Scientist: The target is a RidA family protein from Chloroflexota: MAQKKVINPRSLPQLGLPLSPGIRMGNLVFVSGIVARPDPATGQWEPDIRAQVRSCLENIRTILEEGGTSLGHVVSVTSYLKDRRFFDAYNGVYREFFPADPPARTTVQAELMRPEILVEISCIAAVPPQGA

The starting antibody Fv, with each chain numbered sequentially, is: VH: QVQLQQSGAEVKKPGESLKISCKGSGYSFTRSWIGWVRQMPGKGLEWMGIIYPDSSYTRYSPSFQGQVTISADKSISTAYMQWSSLKASDTAMYYCARYGSKRKRIGGKLIDTVTNIWGQGTMVTVSS VL: DIQMTQSPSTLSASVGDRVTITCRASQSVYEYLAWYQQKPGKAPKLLIYQVTNLASGVPSRFSGSESGTEFTLTISSLQPDDFATYYCQQSFYLGITFGQGTKLEIK

Predicted complex (target, then binder):
Amino acid sequence: MAQKKVINPRSLPQLGLPLSPGIRMGNLVFVSGIVARPDPATGQWEPDIRAQVRSCLENIRTILEEGGTSLGHVVSVTSYLKDRRFFDAYNGVYREFFPADPPARTTVQAELMRPEILVEISCIAAVPPQGA
Amino acid sequence: QVQLQQSGAEVKKPGESLKISCKGSGYSFTRSWIGWVRQMPGKGLEWMGIIYPDSSYTRYSPSFQGQVTISADKSISTAYMQWSSLKASDTAMYYCARYGSKRKRIGGKLIDTVTNIWGQGTMVTVSS
Amino acid sequence: DIQMTQSPSTLSASVGDRVTITCRASQSVYEYLAWYQQKPGKAPKLLIYQVTNLASGVPSRFSGSESGTEFTLTISSLQPDDFATYYCQQSFYLGITFGQGTKLEIK
């Protein structure tokens, strides 16, 4: 059996929750539901959907890169938006991170675990074979 | 160049209303958190609440929830704190502060830089 | 609410001394800990954020550290400009709270 490997980048907030930001198993990386990074001075989430989506996807990029892969190898994305009216703004930022051959995606409206959190994104990425 | 200019000292009686102001100049008033801090005479700092002017999103300390109103008018780069009915125990220095951070990618690393600018304070005296 | 307990309340020291000020959180605040300096009649000034990071323009004689829920501000060689009151601040999660302050006086 392949063993799971925890991916927990030091550059992400260490919150003490019972979850791993990422898990690598074989040629796949599983990324937890990831939210934006709080402001380091105030501990508050910026109350702007575009800012939170960008922060969230940067955090995911960091997890994937530490896991030996990249955004370009993401195959499946699940996104939770606090308000369905954020969809266009979310897509606008999302395109910057997935400009070509975007992954399979589900997007739903959901109440998140904190009222200040506007978006949460989870994904699965393939790890490319050792190469070039 | 970034400055927060607070309104002048106030002498009030219990039961009166009051609105004090904090005007920002320079960059990024709407995209920076503005916090309010009370300091009673001879005492330490107490966080009262915070606002994000662009959206008017506001959060209060539980100790001050319902006792004050924090607001902002982004068209004139000004944050406010307001009492509907002052008490003698409201006698204090009130500071506004701009809290901000920038995240910049340098050499593949994300680096946070935190900026923190305070107003000069507004002294509020409430006595009969 | 997360309480921040500072010690000592007052500290007397001479120029050149190494000074430590301690702040204990009532529960884990992780990296969300800052230190401020306030001189009489002046607004506070940020010294350290995220436990160890010096704010812009802050001299390297200031440093921060942690052990569990205990946080320490150290001034390695005290200068005349350093006589002030120091506050820790936590910003974990929903609450922002300050410690009660430590007044650093010239001996």
């Amino acid at each position: 059996m392949a063993q799971k490997k925890v991916i927990n980048p030091r550059s992400l907030p260490q919150l003490g929750l019972p979850l791993s930001p990422g898990i690598r198993m074989g040629n796949l990386v599983f990324v937890s539901g990831i939210v934006a990074r709080p402001d380091p001075a105030t501990g508050q989430w910026e109350p702007d959907i575009r800012a939170q989506v960008r922060s969230c996807l940067e955090n995911i990029r960091t997890i994937l890169e530490e896991g030996g892969t990249s955004l370009g190898h993401v195959v499946s994305v699940t996104s939770y938006l606090k308000d369905r009216r954020f969809f266009d703004a979310y897509n606008g930022v999302y395109r910057e991170f997935f400009p070509a051959d975007p992954p399979a995606r589900t997007t739903v409206q959901a109440e998140l675990m904190r009222p200040e959190i506007l978006v949460e994104i989870s994904c699965i990425a393939a790890v490319p074979p050792q190469g070039a | 160049q970034v400055q927060l200019q607070q309104s002048g000292a106030e002498v009030k009686k219990p039961g009166e209303s009051l609105k004090i102001s904090c005007k920002g100049s320079g960059y990024s008033f709407t995209r920076s958190w503005i916090g309010w801090v009370r300091q009673m005479p001879g005492k330490g700092l107490e966080w009262m609440g915070i606002i994000y002017p662009d959206s008017s999103y506001t959060r209060y300390s539980p100790s001050f929830q319902g006792q004050v109103t924090i607001s902002a008018d982004k068209s004139i780069s000004t944050a406010y704190m307001q009492w509907s009915s002052l008490k003698a125990s409201d006698t204090a220095m009130y500071y506004c502060a701009r809290y901000g951070s920038k995240r910049k990618r340098i050499g593949g690393k994300l680096i946070d830089t935190v900026t923190n600018i305070w107003g000069q304070g507004t002294m509020v005296t409430v006595s009969s | 609410d997360i309480q921040m307990t500072q010690s000592p309340s007052t500290l007397s020291a001479s120029v050149g001394d190494r000074v430590t000020i301690t702040c204990r959180a009532s529960q884990s605040v992780y990296e969300y800990l800052a230190w401020y300096q306030q001189k009489p009649g002046k607004a506070p000034k940020l010294l350290i954020y995220q436990v160890t990071n010096l704010a812009s323009g802050v001299p390297s004689r200031f440093s921060g550290s942690e052990s569990g829920t205990e946080f320490t501000l150290t001034i390695s060689s005290l200068q005349p400009d350093d006589f002030a009151t120091y506050y820790c601040q936590q910003s974990f999660y929903l609450g922002i709270t300050f410690g009660q302050g430590t007044k650093l006086e010239i001996k």

Colleague: All structures and effects here are computed, not measured experimentally.

Scientist: What does heavy Arg59Gly do? This CDR-H2 arginine hydrogen-bonds to target Gln44 and forms a salt bridge with Glu116.

Colleague: Predicted binding is unchanged, so the starting design remains the incumbent. Glycine keeps neither contact, suggesting that these links add little overall.

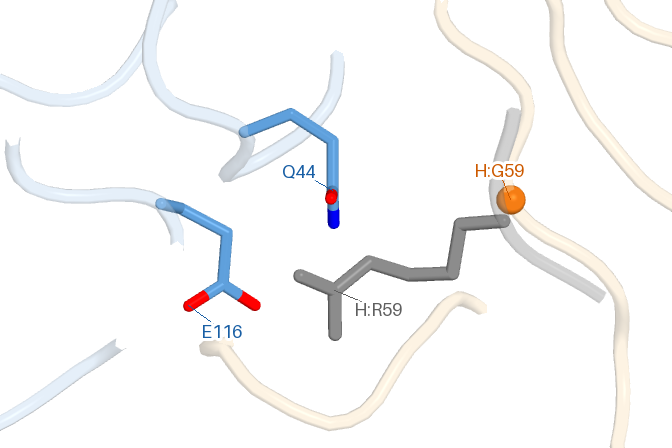
Heavy Arg59Gly near target Gln44 and Glu116, with the old side chain gray, the new orange and the target blue. The close-ups each come from a single predicted structure, whose polar contacts are dashed; only those that persist from model to model count as bonds in the text.

Scientist: What about heavy Tyr99Asn + heavy Arg103Ser + light Phe92Trp? The original residues respectively rest on target Thr42, press against like-charged Arg37 and graze Leu15.

Colleague: That candidate comes out behind in the prediction. Serine hydrogen-bonds to target Arg37 and tryptophan packs against Leu15, but asparagine hardly reaches Thr42. Losing the aromatic cover there may outweigh the gains.

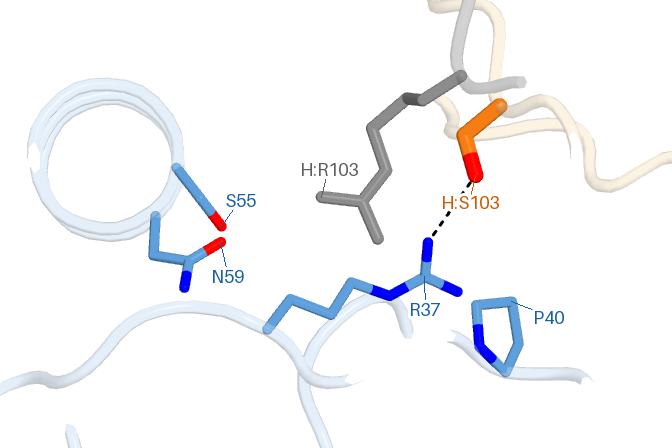
Heavy Arg103Ser beside target Arg37, Pro40, Ser55 and Asn59.

Scientist: And light Ser91Asn, where the CDR-L3 serine sits against target Thr42?

Colleague: Predicted binding is improved, making this the incumbent. Asparagine keeps that contact and hydrogen-bonds to the backbone of target Pro40 and Ala41. Nearby, light Tyr93 gains packing on target Trp45, and light Leu94 gains a backbone bond to target Gly43. The longer amide probably reaches backbone groups that serine cannot, seating CDR-L3 against this loop.

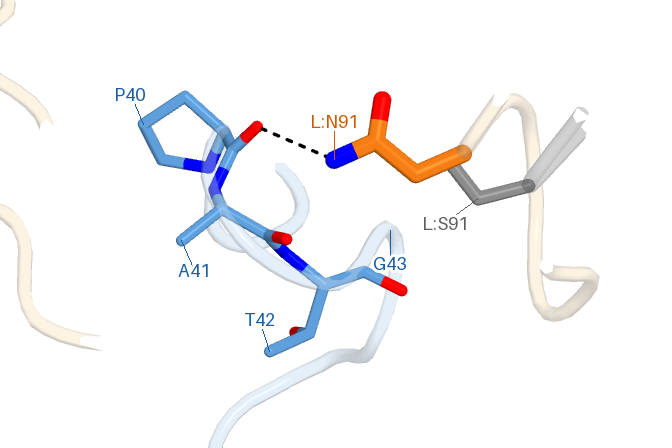
Light Ser91Asn with target Pro40, Ala41, Thr42 and Gly43.

Scientist: Take heavy Ser101Thr + light Tyr32Trp. The serine bonds to target Asp39 and touches Pro40, while the CDR-L1 tyrosine brushes Pro13.

Colleague: Predicted binding is reduced. Threonine preserves serine's contacts, and tryptophan covers target Pro13, Pro38, Pro40 and Gly43 while bonding to the Gln14 backbone. However, light Leu94 loses its backbone bonds to target Gly43 and Gln44, which may cost more than the ring gains.

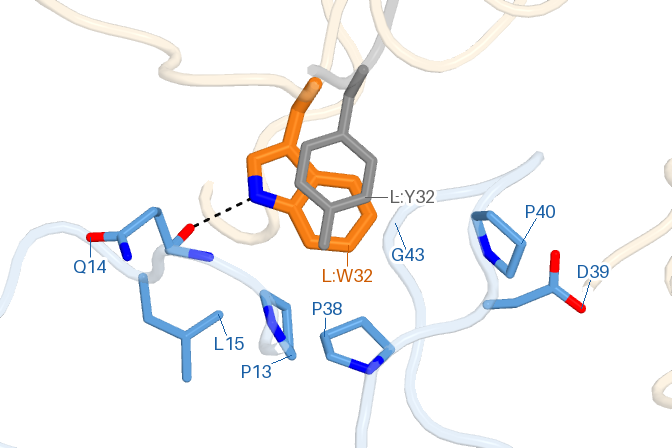
Light Tyr32Trp among target Pro13, Gln14, Pro38, Pro40 and Gly43.

Scientist: How does heavy Gly108Asn + light Asn91Gln + light Tyr93Gly fare? The glycine skims target Glu65, the asparagine holds the Pro40 and Ala41 backbone, and the tyrosine lies on Trp45 and Arg114, bonding to the latter.

Colleague: It falls behind in the prediction. The new asparagine finds no lasting partner, glutamine keeps the bond to target Ala41 but not Pro40, and glycine leaves Trp45. A weaker CDR-L3 grip is one plausible cause.

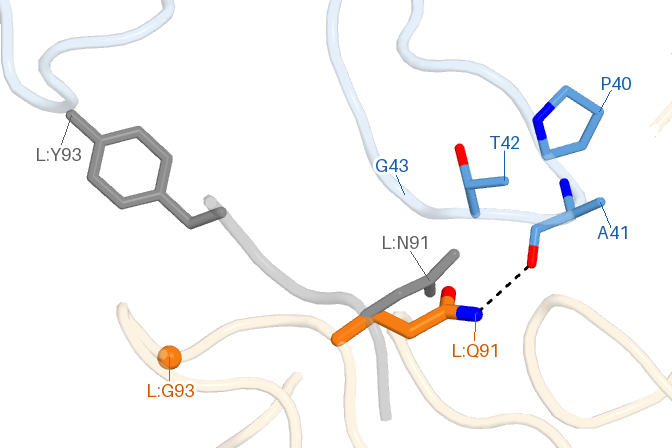
Light Asn91Gln + light Tyr93Gly near target Pro40 to Gly43, with the old binder laid onto the new pose.

Scientist: Consider heavy Ser101Thr + light Tyr93Leu, replacing the partners of target Asp39 and Pro40, and of Trp45 and Arg114.

Colleague: Predicted binding holds level. Threonine again does serine's job, while leucine keeps target Trp45 but lets go of Arg114. A nonpolar side chain seems sufficient there.

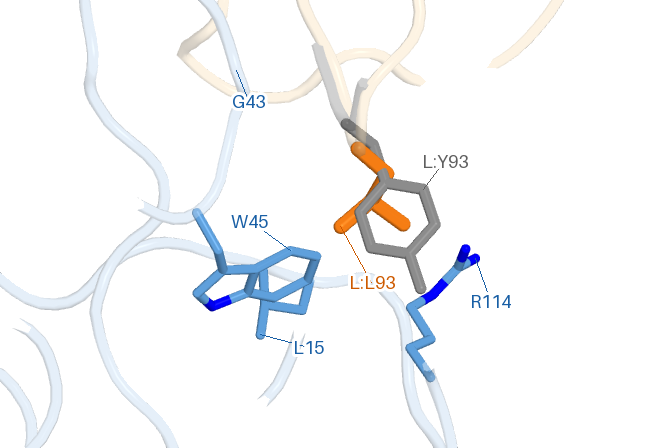
Light Tyr93Leu with target Leu15, Gly43, Trp45 and Arg114.

Scientist: What of heavy Val114Ile? This CDR-H3 valine packs against target Pro40 and Ala41.

Colleague: It leaves predicted binding unchanged. Isoleucine touches the same pair, so its extra carbon apparently adds little.

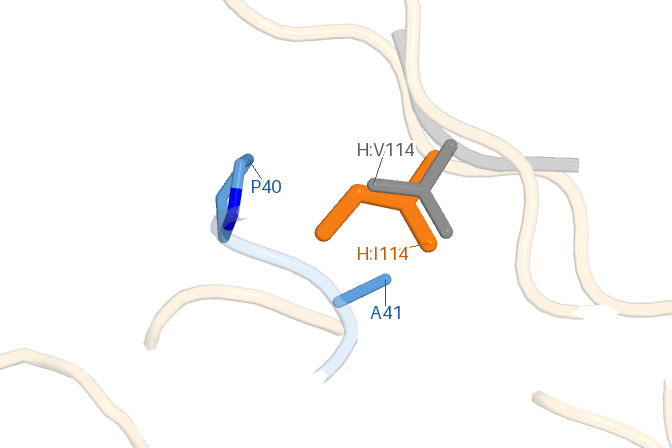
Heavy Val114Ile against target Pro40 and Ala41.

Scientist: Next is heavy Leu110Gly + heavy Asn116Asp + light Tyr30Phe. The leucine leans on target Glu58, the asparagine grazes Ala41, and the tyrosine spans Gln14 to Gly16, bonding to the Leu15 backbone.

Colleague: Predicted binding is greatly reduced. The pose shifts, neither new heavy residue holds a contact, and heavy Arg105 loses its links to target Glu58. Phenylalanine keeps the packing without the bond. Leucine may have been bracing CDR-H3 against the target helix, though its role isn't isolated.

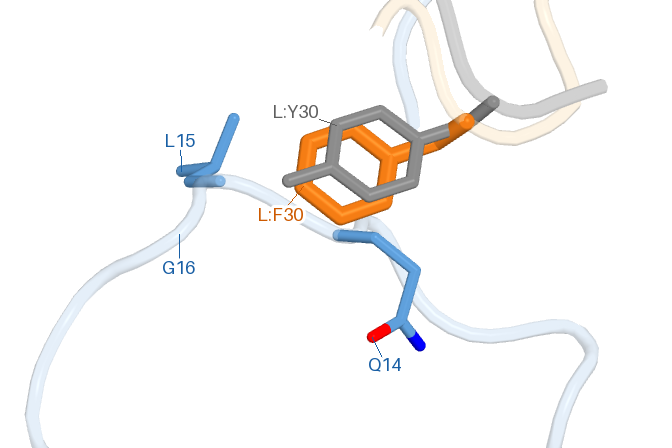
Light Tyr30Phe beside target Gln14, Leu15 and Gly16.

Scientist: And heavy Ile50Phe + heavy Tyr52Asp + light Tyr93Leu? The isoleucine meets target Thr42, the heavy tyrosine engages Glu46 and Pro47, and the light one covers Trp45 and Arg114.

Colleague: This comes out far behind in the prediction, with no reliable placement on the target. Leucine was tolerated earlier, which points to CDR-H2. Aspartate could repel target Glu46, and phenylalanine could crowd Thr42.

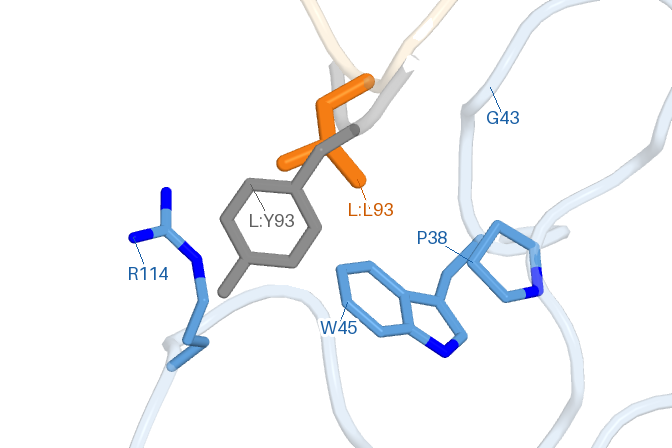
Light Tyr93Leu near target Pro38, Gly43, Trp45 and Arg114, with the variant laid onto the earlier pose.

Scientist: What happens with heavy Arg103Gln + heavy Arg105Asp + light Tyr93His? The first arginine touches target Arg37 and bonds to Asn59. The second pairs with Glu58 and Glu65 and bonds to Thr62. The tyrosine lies on Trp45 and Arg114.

Colleague: Predicted binding is sharply reduced, and the complex's arrangement is too uncertain to read contacts from. Aspartate would face two glutamates on the target helix, a likely repulsion, though the other mutations may contribute.

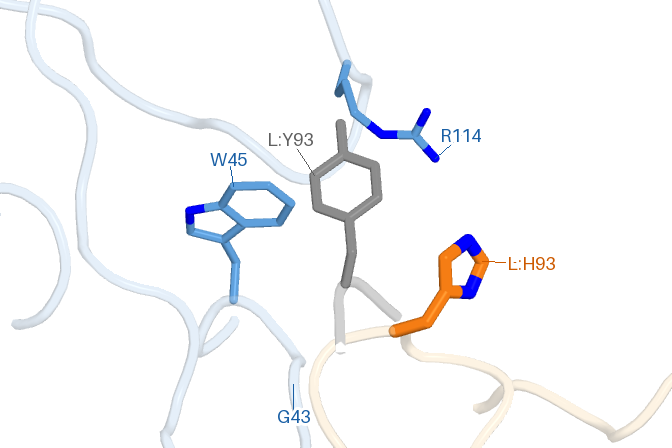
Light Tyr93His near target Gly43, Trp45 and Arg114, with the variant laid onto the earlier pose.

Scientist: How about heavy Arg59Glu + light Tyr30Ser + light Leu94Phe? The arginine pairs with target Glu116, and the tyrosine covers Gln14 to Gly16. The leucine makes backbone bonds to Gly43 and Gln44 and packs against Gln44, Trp45 and Glu116.

Colleague: The prediction puts it behind. Glutamate sits near like-charged target Glu116, serine only bonds to the Gln14 backbone, and phenylalanine makes no stable contact. Repulsion and the lost backbone pairing could both matter.

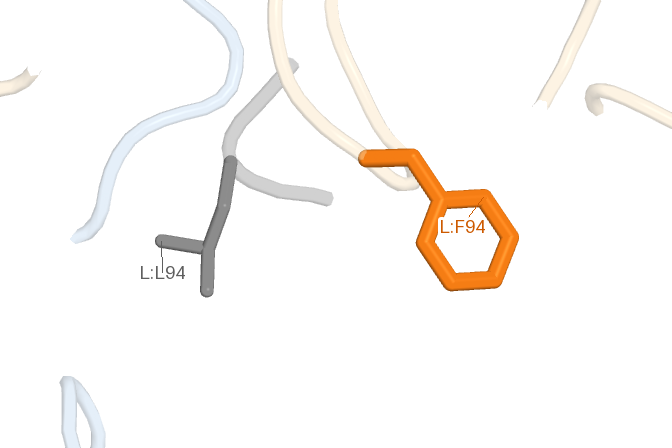
Light Leu94Phe, with the old binder laid onto the new pose and no target residue close enough to draw.

Scientist: Take heavy Tyr57Arg + heavy Arg103Lys + light Gly95Ser. The tyrosine rests on target Pro47, the arginine engages Arg37 and Asn59, and the glycine has no regular partner.

Colleague: It trails far behind in the prediction. The new arginine still meets target Pro47, and serine gains nothing. Lysine stays near positive Arg37 without the packing or the Asn59 bond, and heavy Arg105 loses hydrogen bonds to target Glu58 and Thr62. CDR-H3's hold on the helix may be loosening.

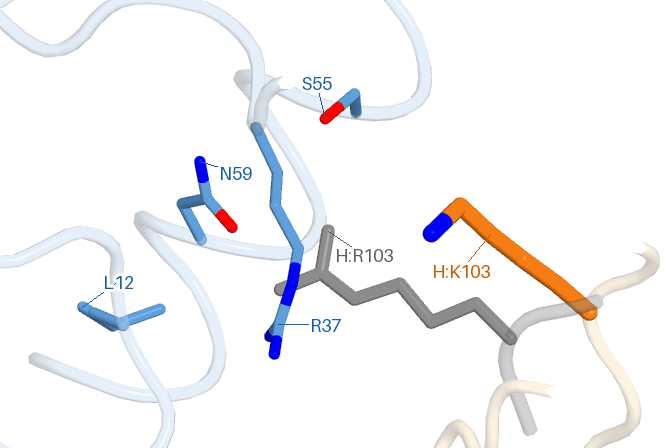
Heavy Arg103Lys with target Leu12, Arg37, Ser55 and Asn59.

Scientist: And heavy Arg103Tyr + light Tyr93His, changing the partners of target Arg37 and Asn59, and of Trp45 and Arg114?

Colleague: Predicted binding is much reduced. Both replacements make only glancing contact, and light Leu94 loses its bond to target Gly43. Arginine's reach and bonding may outweigh the nearby like charge, but it is never replaced alone.

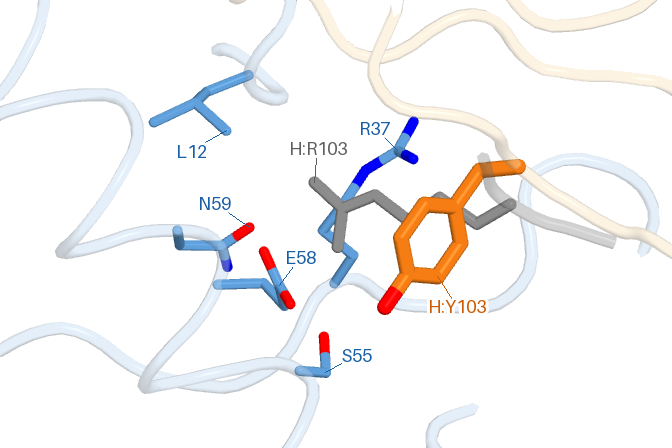
Heavy Arg103Tyr near target Leu12, Arg37, Ser55, Glu58 and Asn59.

Scientist: What does light Tyr30Val do to the ring's hold on target Gln14, Leu15 and Gly16?

Colleague: Predicted binding is essentially unchanged. Valine touches only target Leu15, without a hydrogen bond, so the ring and hydroxyl seem dispensable. That points to the heavy mutations in the earlier light Tyr30Phe candidate. Light Leu94 also loses its bond to target Gly43, so that bond alone isn't decisive.

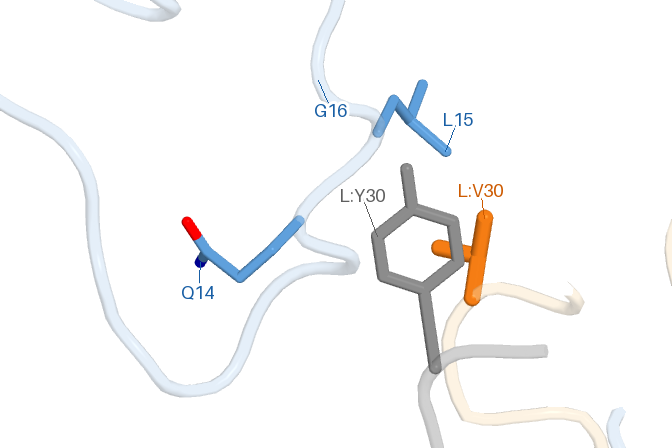
Light Tyr30Val beside target Gln14, Leu15 and Gly16.

Scientist: Consider light Glu31Asn + light Tyr93Leu. The CDR-L1 glutamate grazes target Arg10, and the tyrosine engages Trp45 and Arg114.

Colleague: This comes out ahead in the prediction and becomes the incumbent. Asparagine has no persistent contact, leucine only brushes its neighbors, and light Ile96 gains packing on target Thr42. The contacts don't explain the gain well. Leucine's earlier neutral pairing hints that removing the glutamate helps.

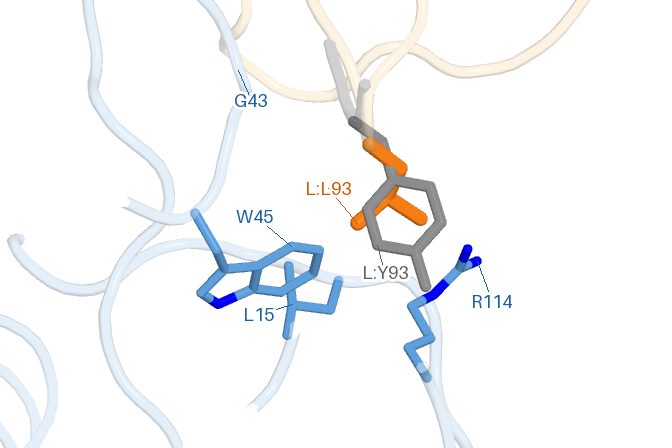
Light Tyr93Leu with target Leu15, Gly43, Trp45 and Arg114.

Scientist: What about heavy Gly100Lys + light Tyr32Trp + light Leu94Gly? The glycine skims target Ala41 and the tyrosine rests on Pro13. The leucine bonds through its backbone to Gly43 and Gln44 and packs against Gln44, Trp45 and Glu116.

Colleague: Predicted binding is improved, and this takes over as the incumbent. Lysine has no steady partner. Tryptophan covers target Pro13, Pro38 and Gly43 and bonds to the Gln14 backbone. Unlike in the earlier tryptophan candidate, light position 94 keeps both backbone bonds. Glycine may let CDR-L3 accommodate the larger ring, though no mutation earns sole credit.

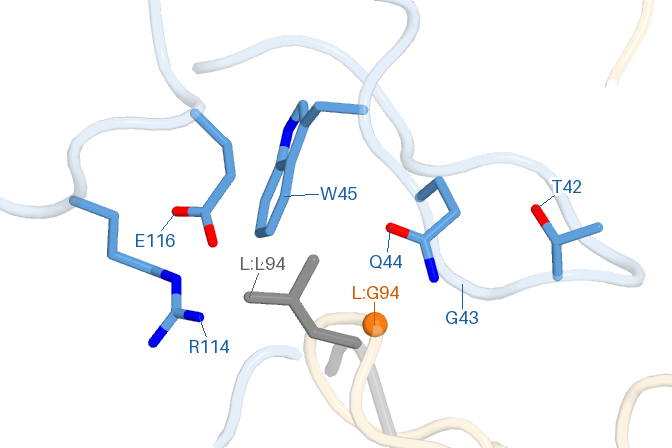
Light Leu94Gly with target Thr42 to Trp45, Arg114 and Glu116.

Scientist: Which design is best overall?

Colleague: That one, far ahead of the start in predicted binding and with a confidently modelled interface. It carries heavy Gly100Lys + light Glu31Asn + light Tyr32Trp + light Ser91Asn + light Tyr93Leu + light Leu94Gly.

Its sequence is: VH: QVQLQQSGAEVKKPGESLKISCKGSGYSFTRSWIGWVRQMPGKGLEWMGIIYPDSSYTRYSPSFQGQVTISADKSISTAYMQWSSLKASDTAMYYCARYKSKRKRIGGKLIDTVTNIWGQGTMVTVSS VL: DIQMTQSPSTLSASVGDRVTITCRASQSVYNWLAWYQQKPGKAPKLLIYQVTNLASGVPSRFSGSESGTEFTLTISSLQPDDFATYYCQQNFLGGITFGQGTKLEIK

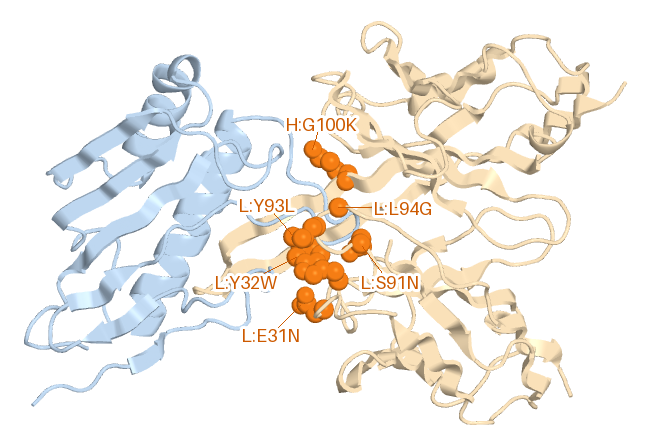
The whole final complex, with the target pale blue, the binder pale orange and the changed side chains as orange spheres.

Scientist: So what does this target want from a binder?

Colleague: The predictions favor a close grip on the target loop from Arg37 to Pro47. On the light chain, that means asparagine at 91 to bond with the loop's backbone, a nonpolar residue at 93 against target Trp45, and backbone pairing from 94. Tryptophan at light 32 suits the target's prolines when accompanied by the other final mutations.

On the heavy chain, they favor keeping aromatic Trp33, Tyr52, Tyr57 and Tyr99 on that loop, a small hydroxyl at 101 for target Asp39, and Asp112 opposite target Arg37. Heavy Arg103, Arg105 and Leu110 also appear worth keeping for the helix around target Glu58, though the evidence comes from combined mutations.

Heavy 59 tolerates glycine, heavy 114 isoleucine and light 30 valine. The predictions argue against acidic side chains facing target Glu46, Glu58 or Glu116, and against added bulk that displaces CDR-L3 from the target's backbone.